Scientist: The target is a DUF1330 domain-containing protein from Pseudomonadota: MKIVHALKLSIGAALLASGVAASAQASSYTPGTVWTFTYVQIEPGQFENYLDFLDKEYKKSSDFGIKEGYIVSYHVFSVNNARANEPDLILAVESKDYLSNAQQLAIQKKYEAFMATDAHKSTAESGERKVMRKFVGGMELQELKLK

The starting minibinder is: SKVEEALSELDELAEGYEKMSFEEYARRVIEAVKEKGGLSEEKVSEVRDKLEKIAEKIVLEGLSLEEILHELKKLNSYIQFRFFPEYHFPIKYA

Computed backbone of the complex, before any changes:
């Protein structure tokens, strides 16, 4: 009942506010590309091992995504002066727009077929990388281009 | 897998939004991420908070259907990226 009660209150307030119309003005921006920043903490002693992995394997998938037109760019950032709860690396990926689940599955199937692997093996391998790193958050952004 | 089913259902719910109330949409999103997606109650609460913010935005800003559908597309992307990074290209291979 909590979610239904909270949603009813929010929707009720929202409906009451919708009775005011104003003249529309053109926005001062256009939508730009979409970015994901994945926050990674590296396990003790694993920095070079993980960077070696990124250079060999993550670069392959990212380059494939660029060649297939699914992503625009990718970047690996080292976080200066990271505190205990801050990431050590940020994996940045740029796309033309938000990707649907269907689009995500399509590129994943293409890449996995190209690598002669499958979703079961790829998912298991991601889990095995917990010896080197863990994902500790992220941010998804859309650039707003000022006119 | 059940996560893949959940993510596909989120796509379908957003695509079919015009045919349901936001309250019914939100209920189905929560059900999908909880039951099929396996999210803990803490993570389900994060999704609930996003849905409440979208509901407020719809009314206070007077969003058109196109603007609403854009917000739902953003929500689906957020859920996949935030909670199921192994299903997000190319992070699945990071």
């Amino acid at each position: 009942m909590k979610i239904v009660h909270a949603l009813k209150l929010s929707i009720g307030a929202a409906l009451l506010a919708s009775g005011v119309a104003a003249s529309a003005q053109a926005s001062s921006y256009t939508p730009g590309t979409v970015w994901t920043f994945t926050y990674v903490q590296i396990e003790p002693g694993q920095f070079e091992n993980y960077l070696d992995f990124l250079d060999k394997e993550y670069k392959k998938s990212s380059d494939f995504g660029i060649k297939e037109g699914y992503i625009v760019s990718y970047h690996v950032f080292s976080v200066n002066n990271a505190r205990a709860n801050e990431p050590d690396l940020i994996l940045a990926v740029e796309s033309k727009d938000y990707l649907s689940n269907a689009q995500q599955l399509a590129i994943q199937k293409k890449y996995e077929a190209f690598m002669a692997t499958d979703a079961h093996k790829s998912t298991a391998e991601s889990g095995e990388r917990k010896v080197m790193r863990k994902f500790v958050g992220g941010m998804e952004l859309q650039e707003l281009k000022l006119k | 897998s059940k996560v893949e089913e959940a993510l596909s259902e989120l796509d379908e719910l957003a695509e079919g939004y015009e045919k349901m109330s936001f309250e019914e949409y939100a209920r189905r999103v929560i059900e999908a991420v909880k039951e099929k997606g396996g999210l803990s109650e803490e993570k389900v609460s994060e999704v609930r908070d996003k849905l409440e913010k979208i509901a407020e935005k719809i009314v206070l800003e007077g969003l058109s259907l196109e603007e609403i559908l854009h917000e739902l597309k953003k929500l689906n992307s957020y859920i996949q990226f935030r909670f199921f990074p192994e299903y997000h290209f190319p992070i699945k291979y990071a």

Colleague: All structures and binding changes here are computational predictions, not experimental observations.

Scientist: How does the binder mutant K74S+H88A compare with the start, our reference?

Colleague: It ranks far lower. In helix 4, serine keeps lysine's contact with target Y98. In the C-terminal loop, alanine cannot make histidine's hydrogen bond to target Q104, and the binder shifts. That lost bond may matter, though neither mutation is isolated.

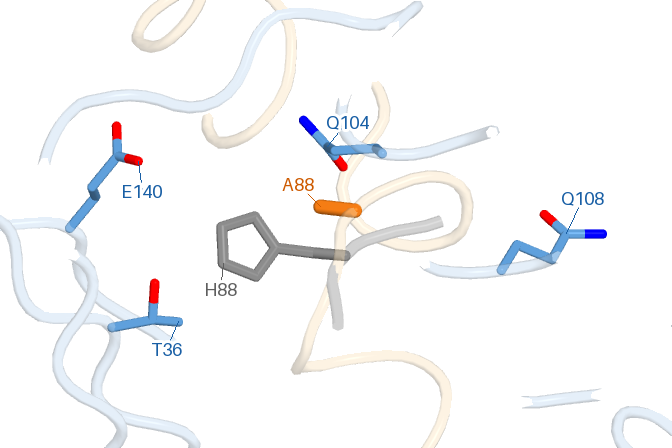
H88A near target T36, Q104, Q108 and E140, with the old side chain gray, the new one orange and target residues blue. In every panel, a dashed line is a polar contact in that particular model; only those that persist from model to model count as bonds in the text.

Scientist: What about F22Y+I30L, in helix 2?

Colleague: The ranking is about level, so the reference stays. Neither original residue has a lasting target contact. Tyrosine reaches target L7 without evident benefit, while leucine remains outside the interface.

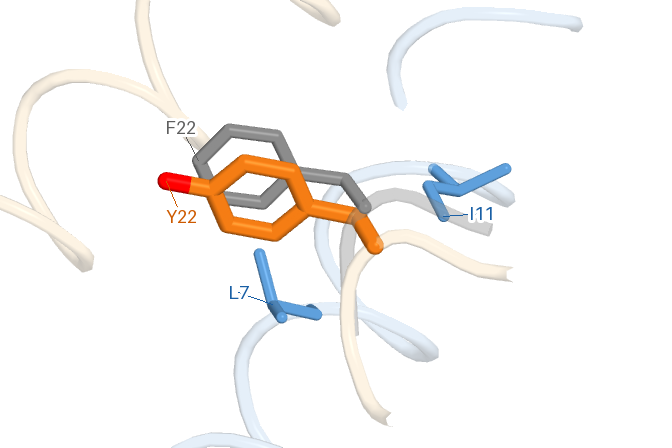
F22Y with target L7 and I11.

Scientist: And K74D+F89W?

Colleague: That ranks far lower, with no reliable placement on the target. Originally, binder K74 rests on target Y98, while the loop's F89 fits among target S61, G65, I107, Q108 and Y111. Tryptophan may be too bulky there, or aspartate may repel target D97.

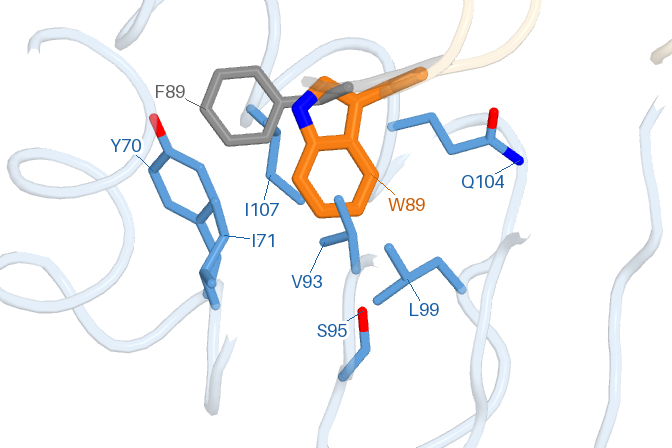
F89W with target Y70, I71, V93, Q104 and I107.

Scientist: How does R48K+K92L fare?

Colleague: It roughly ties the reference and is not kept. Position 48, in helix 3, stays off the target. In the loop, leucine gives up lysine's salt bridge to target E112 and only grazes target T123, S126 and R129. The binder shifts, its H88 hydrogen-bonding to target E140, so the bridge seems dispensable here.

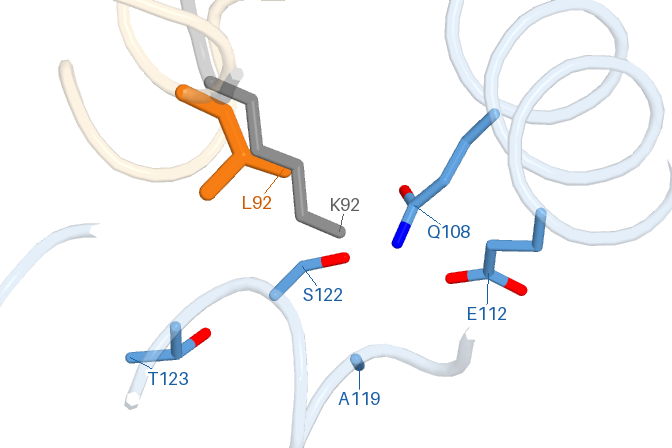
K92L with target Q108, E112, S122 and T123.

Scientist: What does S77V+P90Y do?

Colleague: It ranks lower. In helix 4, valine lacks the hydroxyl that bonds serine to target E140. The loop's proline sits against target Y58, S61 and V93, whereas the larger tyrosine reaches toward target Y70 and S95, hydrogen-bonding to both as the binder moves. New bonds need not improve a design.

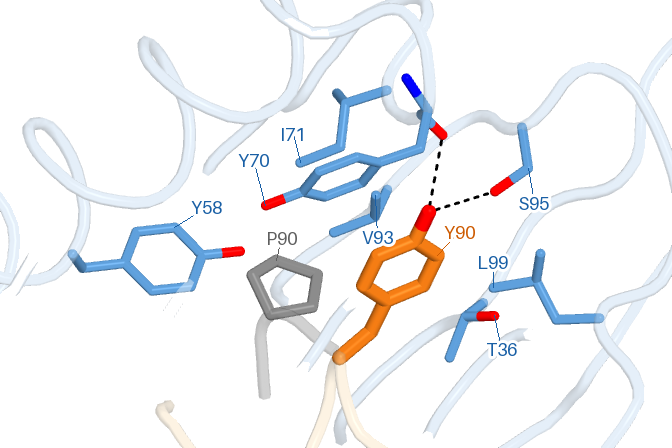
P90Y with target Y58, Y70, V93 and S95.

Scientist: And S8W+D11Q, in helix 1?

Colleague: This pair places lower. Tryptophan trades serine's hydrogen bond to target N101 for packing against target N101, A102 and L105. Glutamine preserves aspartate's bonds to the backbone of target N101 and A102, but drops the charge. The binder shifts, perhaps from the added bulk.

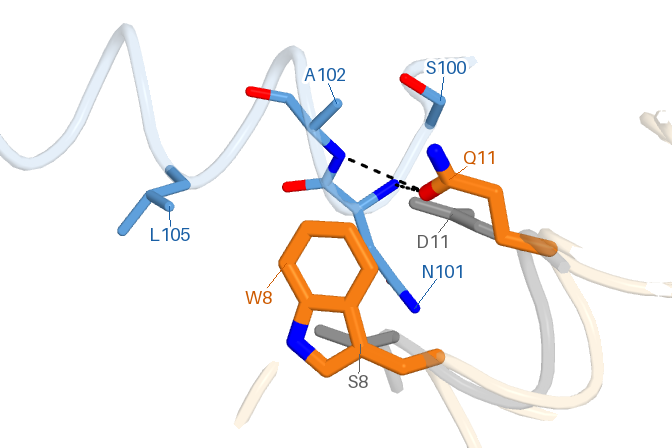
S8W+D11Q with target S100, N101, A102 and L105.

Scientist: What happens with E52V+Y78K?

Colleague: It ranks far lower, and its docking is uncertain. Binder E52, in helix 3, has no regular target partner, and Y78, in helix 4, only brushes target E140. Those contacts do not explain the drop.

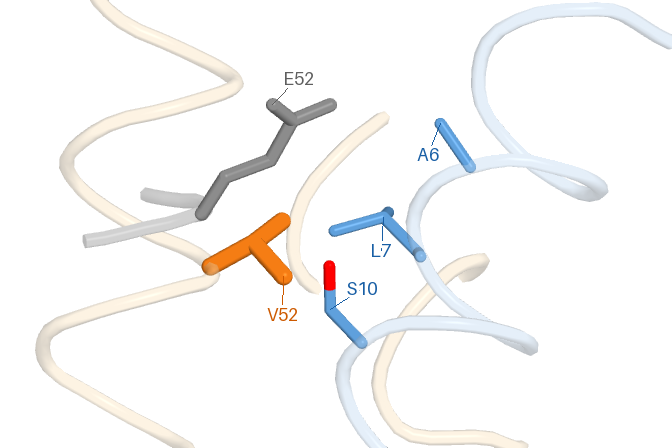
E52V, overlaid on the reference pose, with target A6, L7 and S10.

Scientist: How about D11E+F22Y?

Colleague: Lower than the reference. Glutamate keeps the bond to target A102's backbone but loses the one to N101, while tyrosine skims target V4. Since F22Y appeared in a neutral pair, the likelier cause is the longer acid fitting less well despite its identical charge.

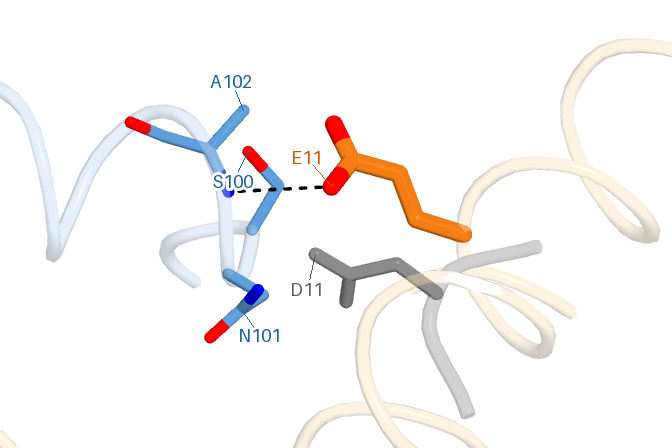
D11E with target S100, N101 and A102.

Scientist: Where does E23R+F81W land?

Colleague: It ranks lower. Arginine, in helix 2, gains contact with target M1. In helix 4, phenylalanine lies on target strand residues T36, G138 and M139; tryptophan keeps T36 but exchanges the others for a bond to target E140. The binder shifts and its K92 and Y93 lose packing, possibly to accommodate the larger ring.

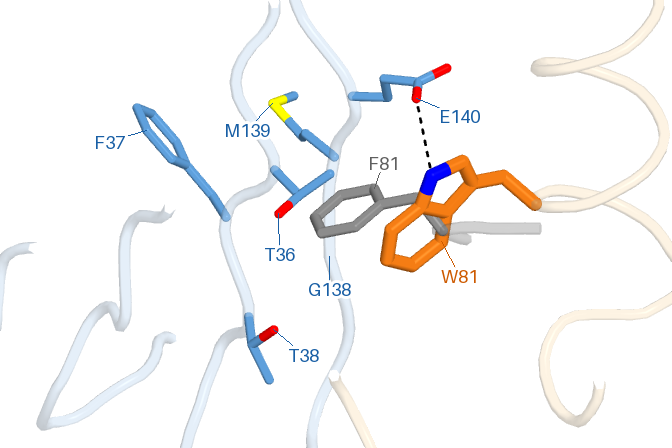
F81W with target T36, G138, M139 and E140.

Scientist: And S77W+P85V?

Colleague: Far lower, with no dependable bound arrangement. Binder S77 touches target Y98 and bonds to target E140, in a space tryptophan may overfill. Binder P85 has no persistent target contact, but its rigid ring could help shape the loop.

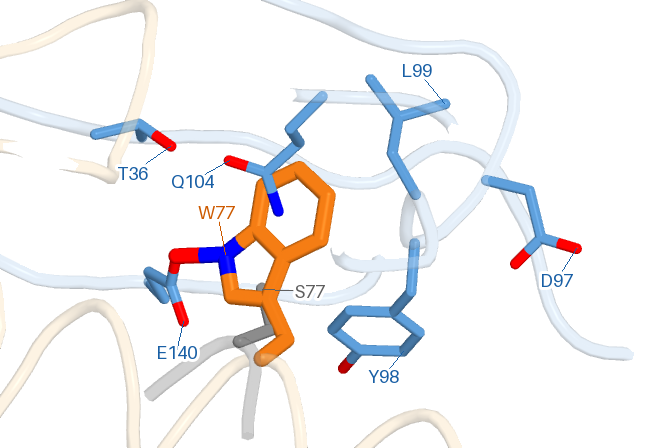
S77W with target T36, Y98, Q104 and E140.

Scientist: What comes of L7T+K92E?

Colleague: The mutant ranks far lower. In helix 1, threonine keeps leucine's contact with target N101 and adds a hydrogen bond. Glutamate loses the bridge to target E112 and lies against target S122 and T123. Because leucine was tolerated at 92, charge repulsion seems a better explanation than the missing bridge alone.

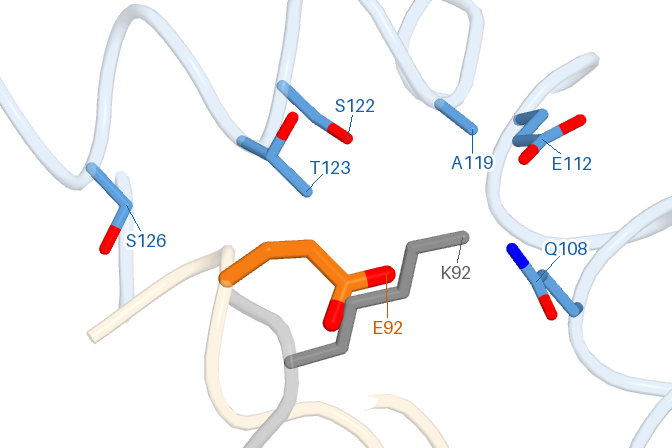
K92E with target E112, S122, T123 and S126.

Scientist: How does D11L+L60M compare?

Colleague: It falls far lower, and the complex cannot be placed with confidence. Leucine's side chain cannot reproduce aspartate's hydrogen bonds to the backbone of target N101 and A102. That is the likelier problem, since binder L60, in helix 3, has no stable target contact.

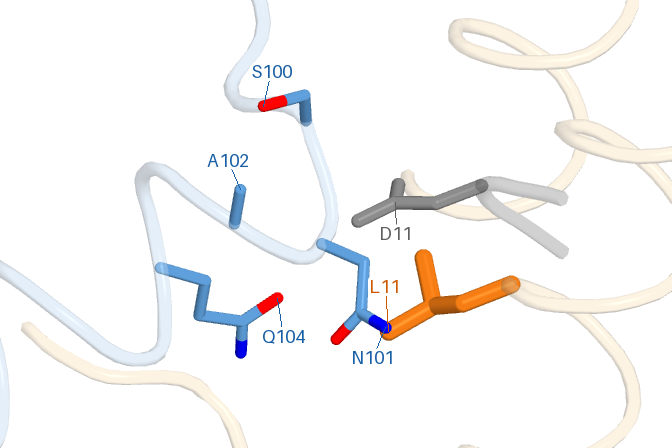
D11L with target S100, N101, A102 and Q104.

Scientist: What about K43E+L60D, in helix 3?

Colleague: It ranks higher and becomes the reference. Position 43 stays clear of the target, and aspartate only brushes target S10. Elsewhere, binder L7 and D11 gain hydrogen bonds to target N101, and binder V59 meets target S10. Both mutations make the binder more negative, but their own contacts do not explain the gain.

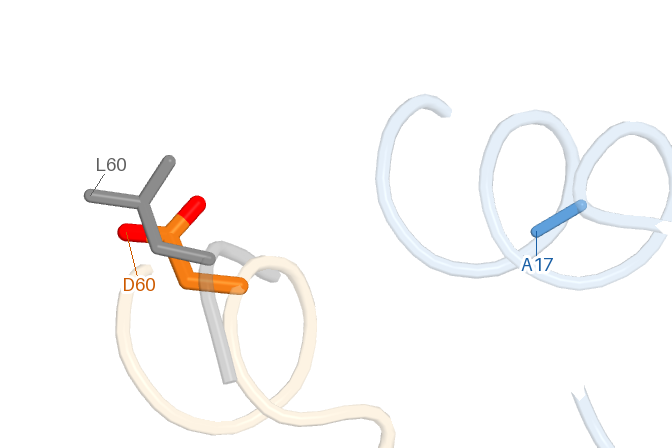
L60D with target A17.

Scientist: And A26S+K92S on that background?

Colleague: That ranks lower. In helix 2, serine loses alanine's faint contact with target I3. At 92, serine forfeits both the bridge to target E112 and the backbone bond to target R129. The tolerated leucine lost those too, so side-chain size may matter, or A26S may contribute.

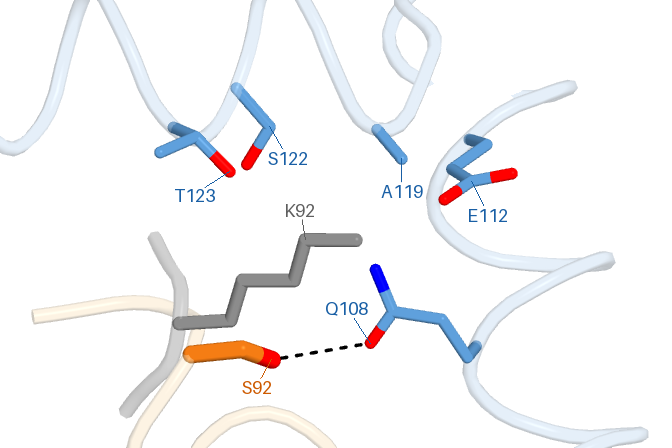
K92S with target Q108, E112 and S122.

Scientist: What does P90I+I91L do in the loop?

Colleague: The ranking is lower. At 90, isoleucine keeps target V93 but leaves Y58 and S61. At 91, leucine touches target T36 instead of T38, L91 and F135. Both remain hydrophobic, suggesting that shape and backbone restraint matter too.

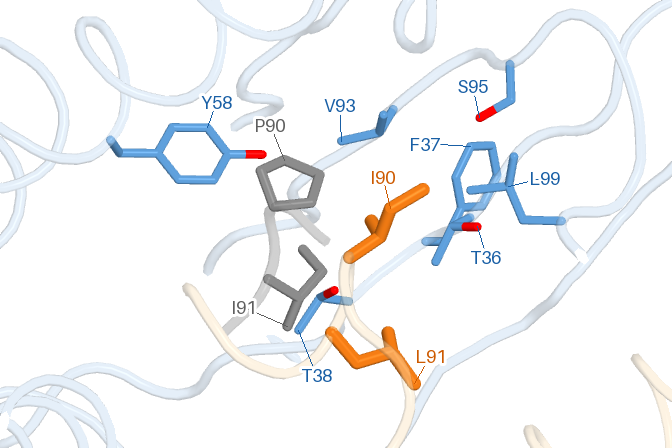
P90I+I91L with target T36, T38, Y58 and V93.

Scientist: How does V59N+A94W fare?

Colleague: It comes out lower. In helix 3, asparagine loses valine's packing on target L7 and S10. The terminal tryptophan keeps alanine's backbone bonds to target R129 and R133 and spreads from target Y58 onto F53, S61, L91 and F135. However, the binder shifts and loses bonds to target N101, which may outweigh that packing.

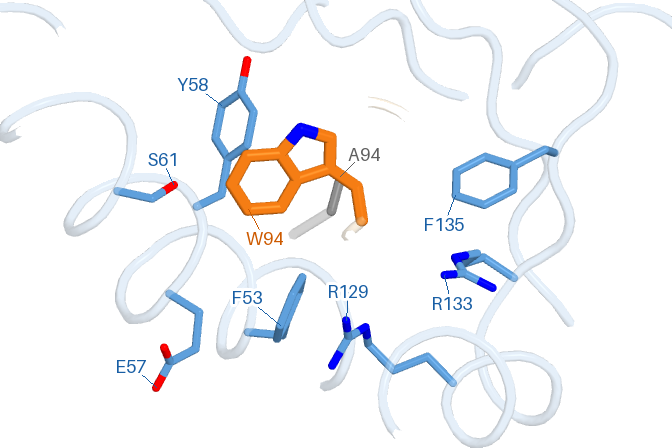
A94W with target F53, Y58, R129, R133 and F135.

Scientist: And D60L+Q80L?

Colleague: This mutant ranks higher, making it the reference. Position 60 returns to leucine, and the contacts with target S10 disappear. In helix 4, leucine lies against target Q104 as glutamine did. A nonpolar side chain may be cheaper to bury there, though the pairing leaves the credit uncertain.

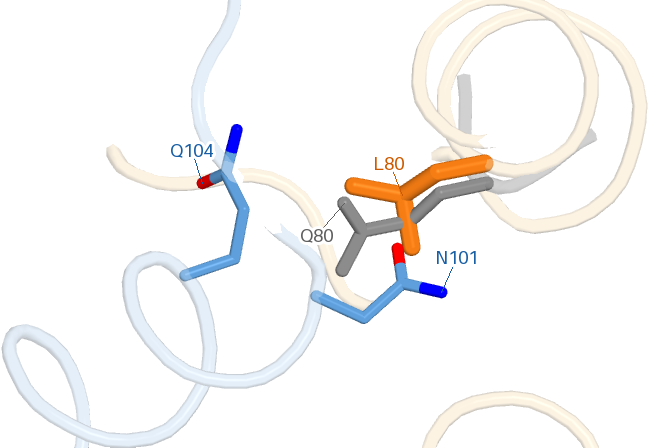
Q80L with target N101 and Q104.

Scientist: What about L80Q+H88N?

Colleague: It ranks far lower. Glutamine hydrogen-bonds to target Q104 in place of leucine's packing. Histidine rests on target T36 in this reference, but the smaller asparagine hardly reaches it, and binder F89 loses target S61 and G65. Both mutants replacing H88 drop steeply, suggesting its ring helps seat the loop.

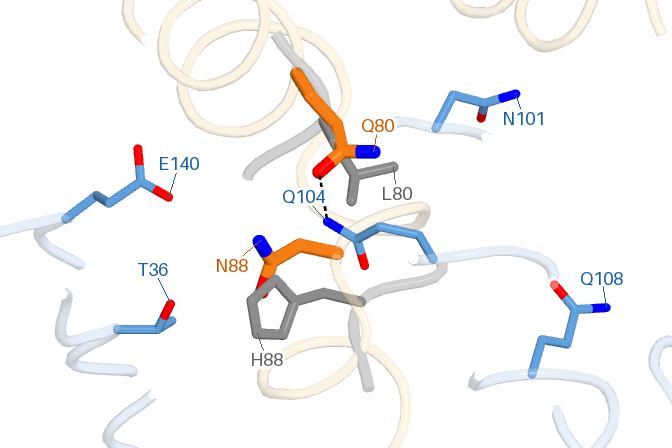
L80Q+H88N with target T36, N101, Q104, Q108 and E140.

Scientist: Which design is best overall?

Colleague: The one carrying K43E+Q80L, which ranks far higher than the start and has a confidently predicted interface: SKVEEALSELDELAEGYEKMSFEEYARRVIEAVKEKGGLSEEEVSEVRDKLEKIAEKIVLEGLSLEEILHELKKLNSYILFRFFPEYHFPIKYA

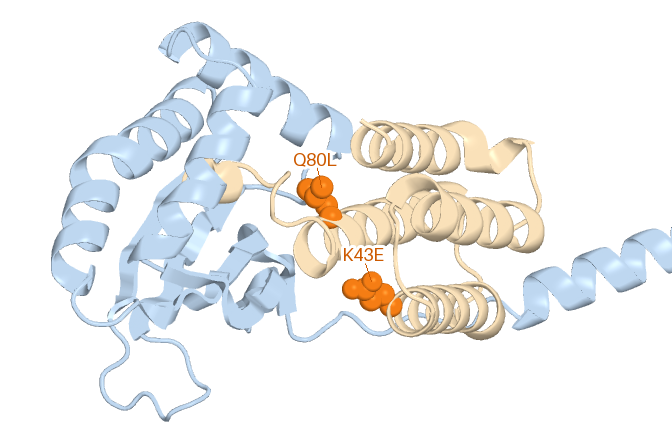
The final complex, with the target pale blue, the binder pale orange and the K43E+Q80L side chains as orange spheres.

Scientist: What does this target want from a binder?

Colleague: The predictions favor three contact regions, though paired mutations make individual preferences tentative. In helix 1, the short acid D11 bonds to the backbone of target N101 and A102. Helix 4 lies on target Y98, with K73 bridging to target D97, small polar S77 bonding to target E140, nonpolar L80 against target Q104, and F81 on the target's strands.

In the binder's loop, they favor the ring of H88, closely fitting hydrophobic F89, P90 and I91, and K92 and Y93 pairing with target E112. A small A94 suffices for backbone bonds to target R129 and R133.

They argue against replacing binder D11 or H88, putting an acid at 92, or enlarging positions 8, 77, 81, 89, 90 and 94. Larger side chains often add local contacts while the binder loses others it already had.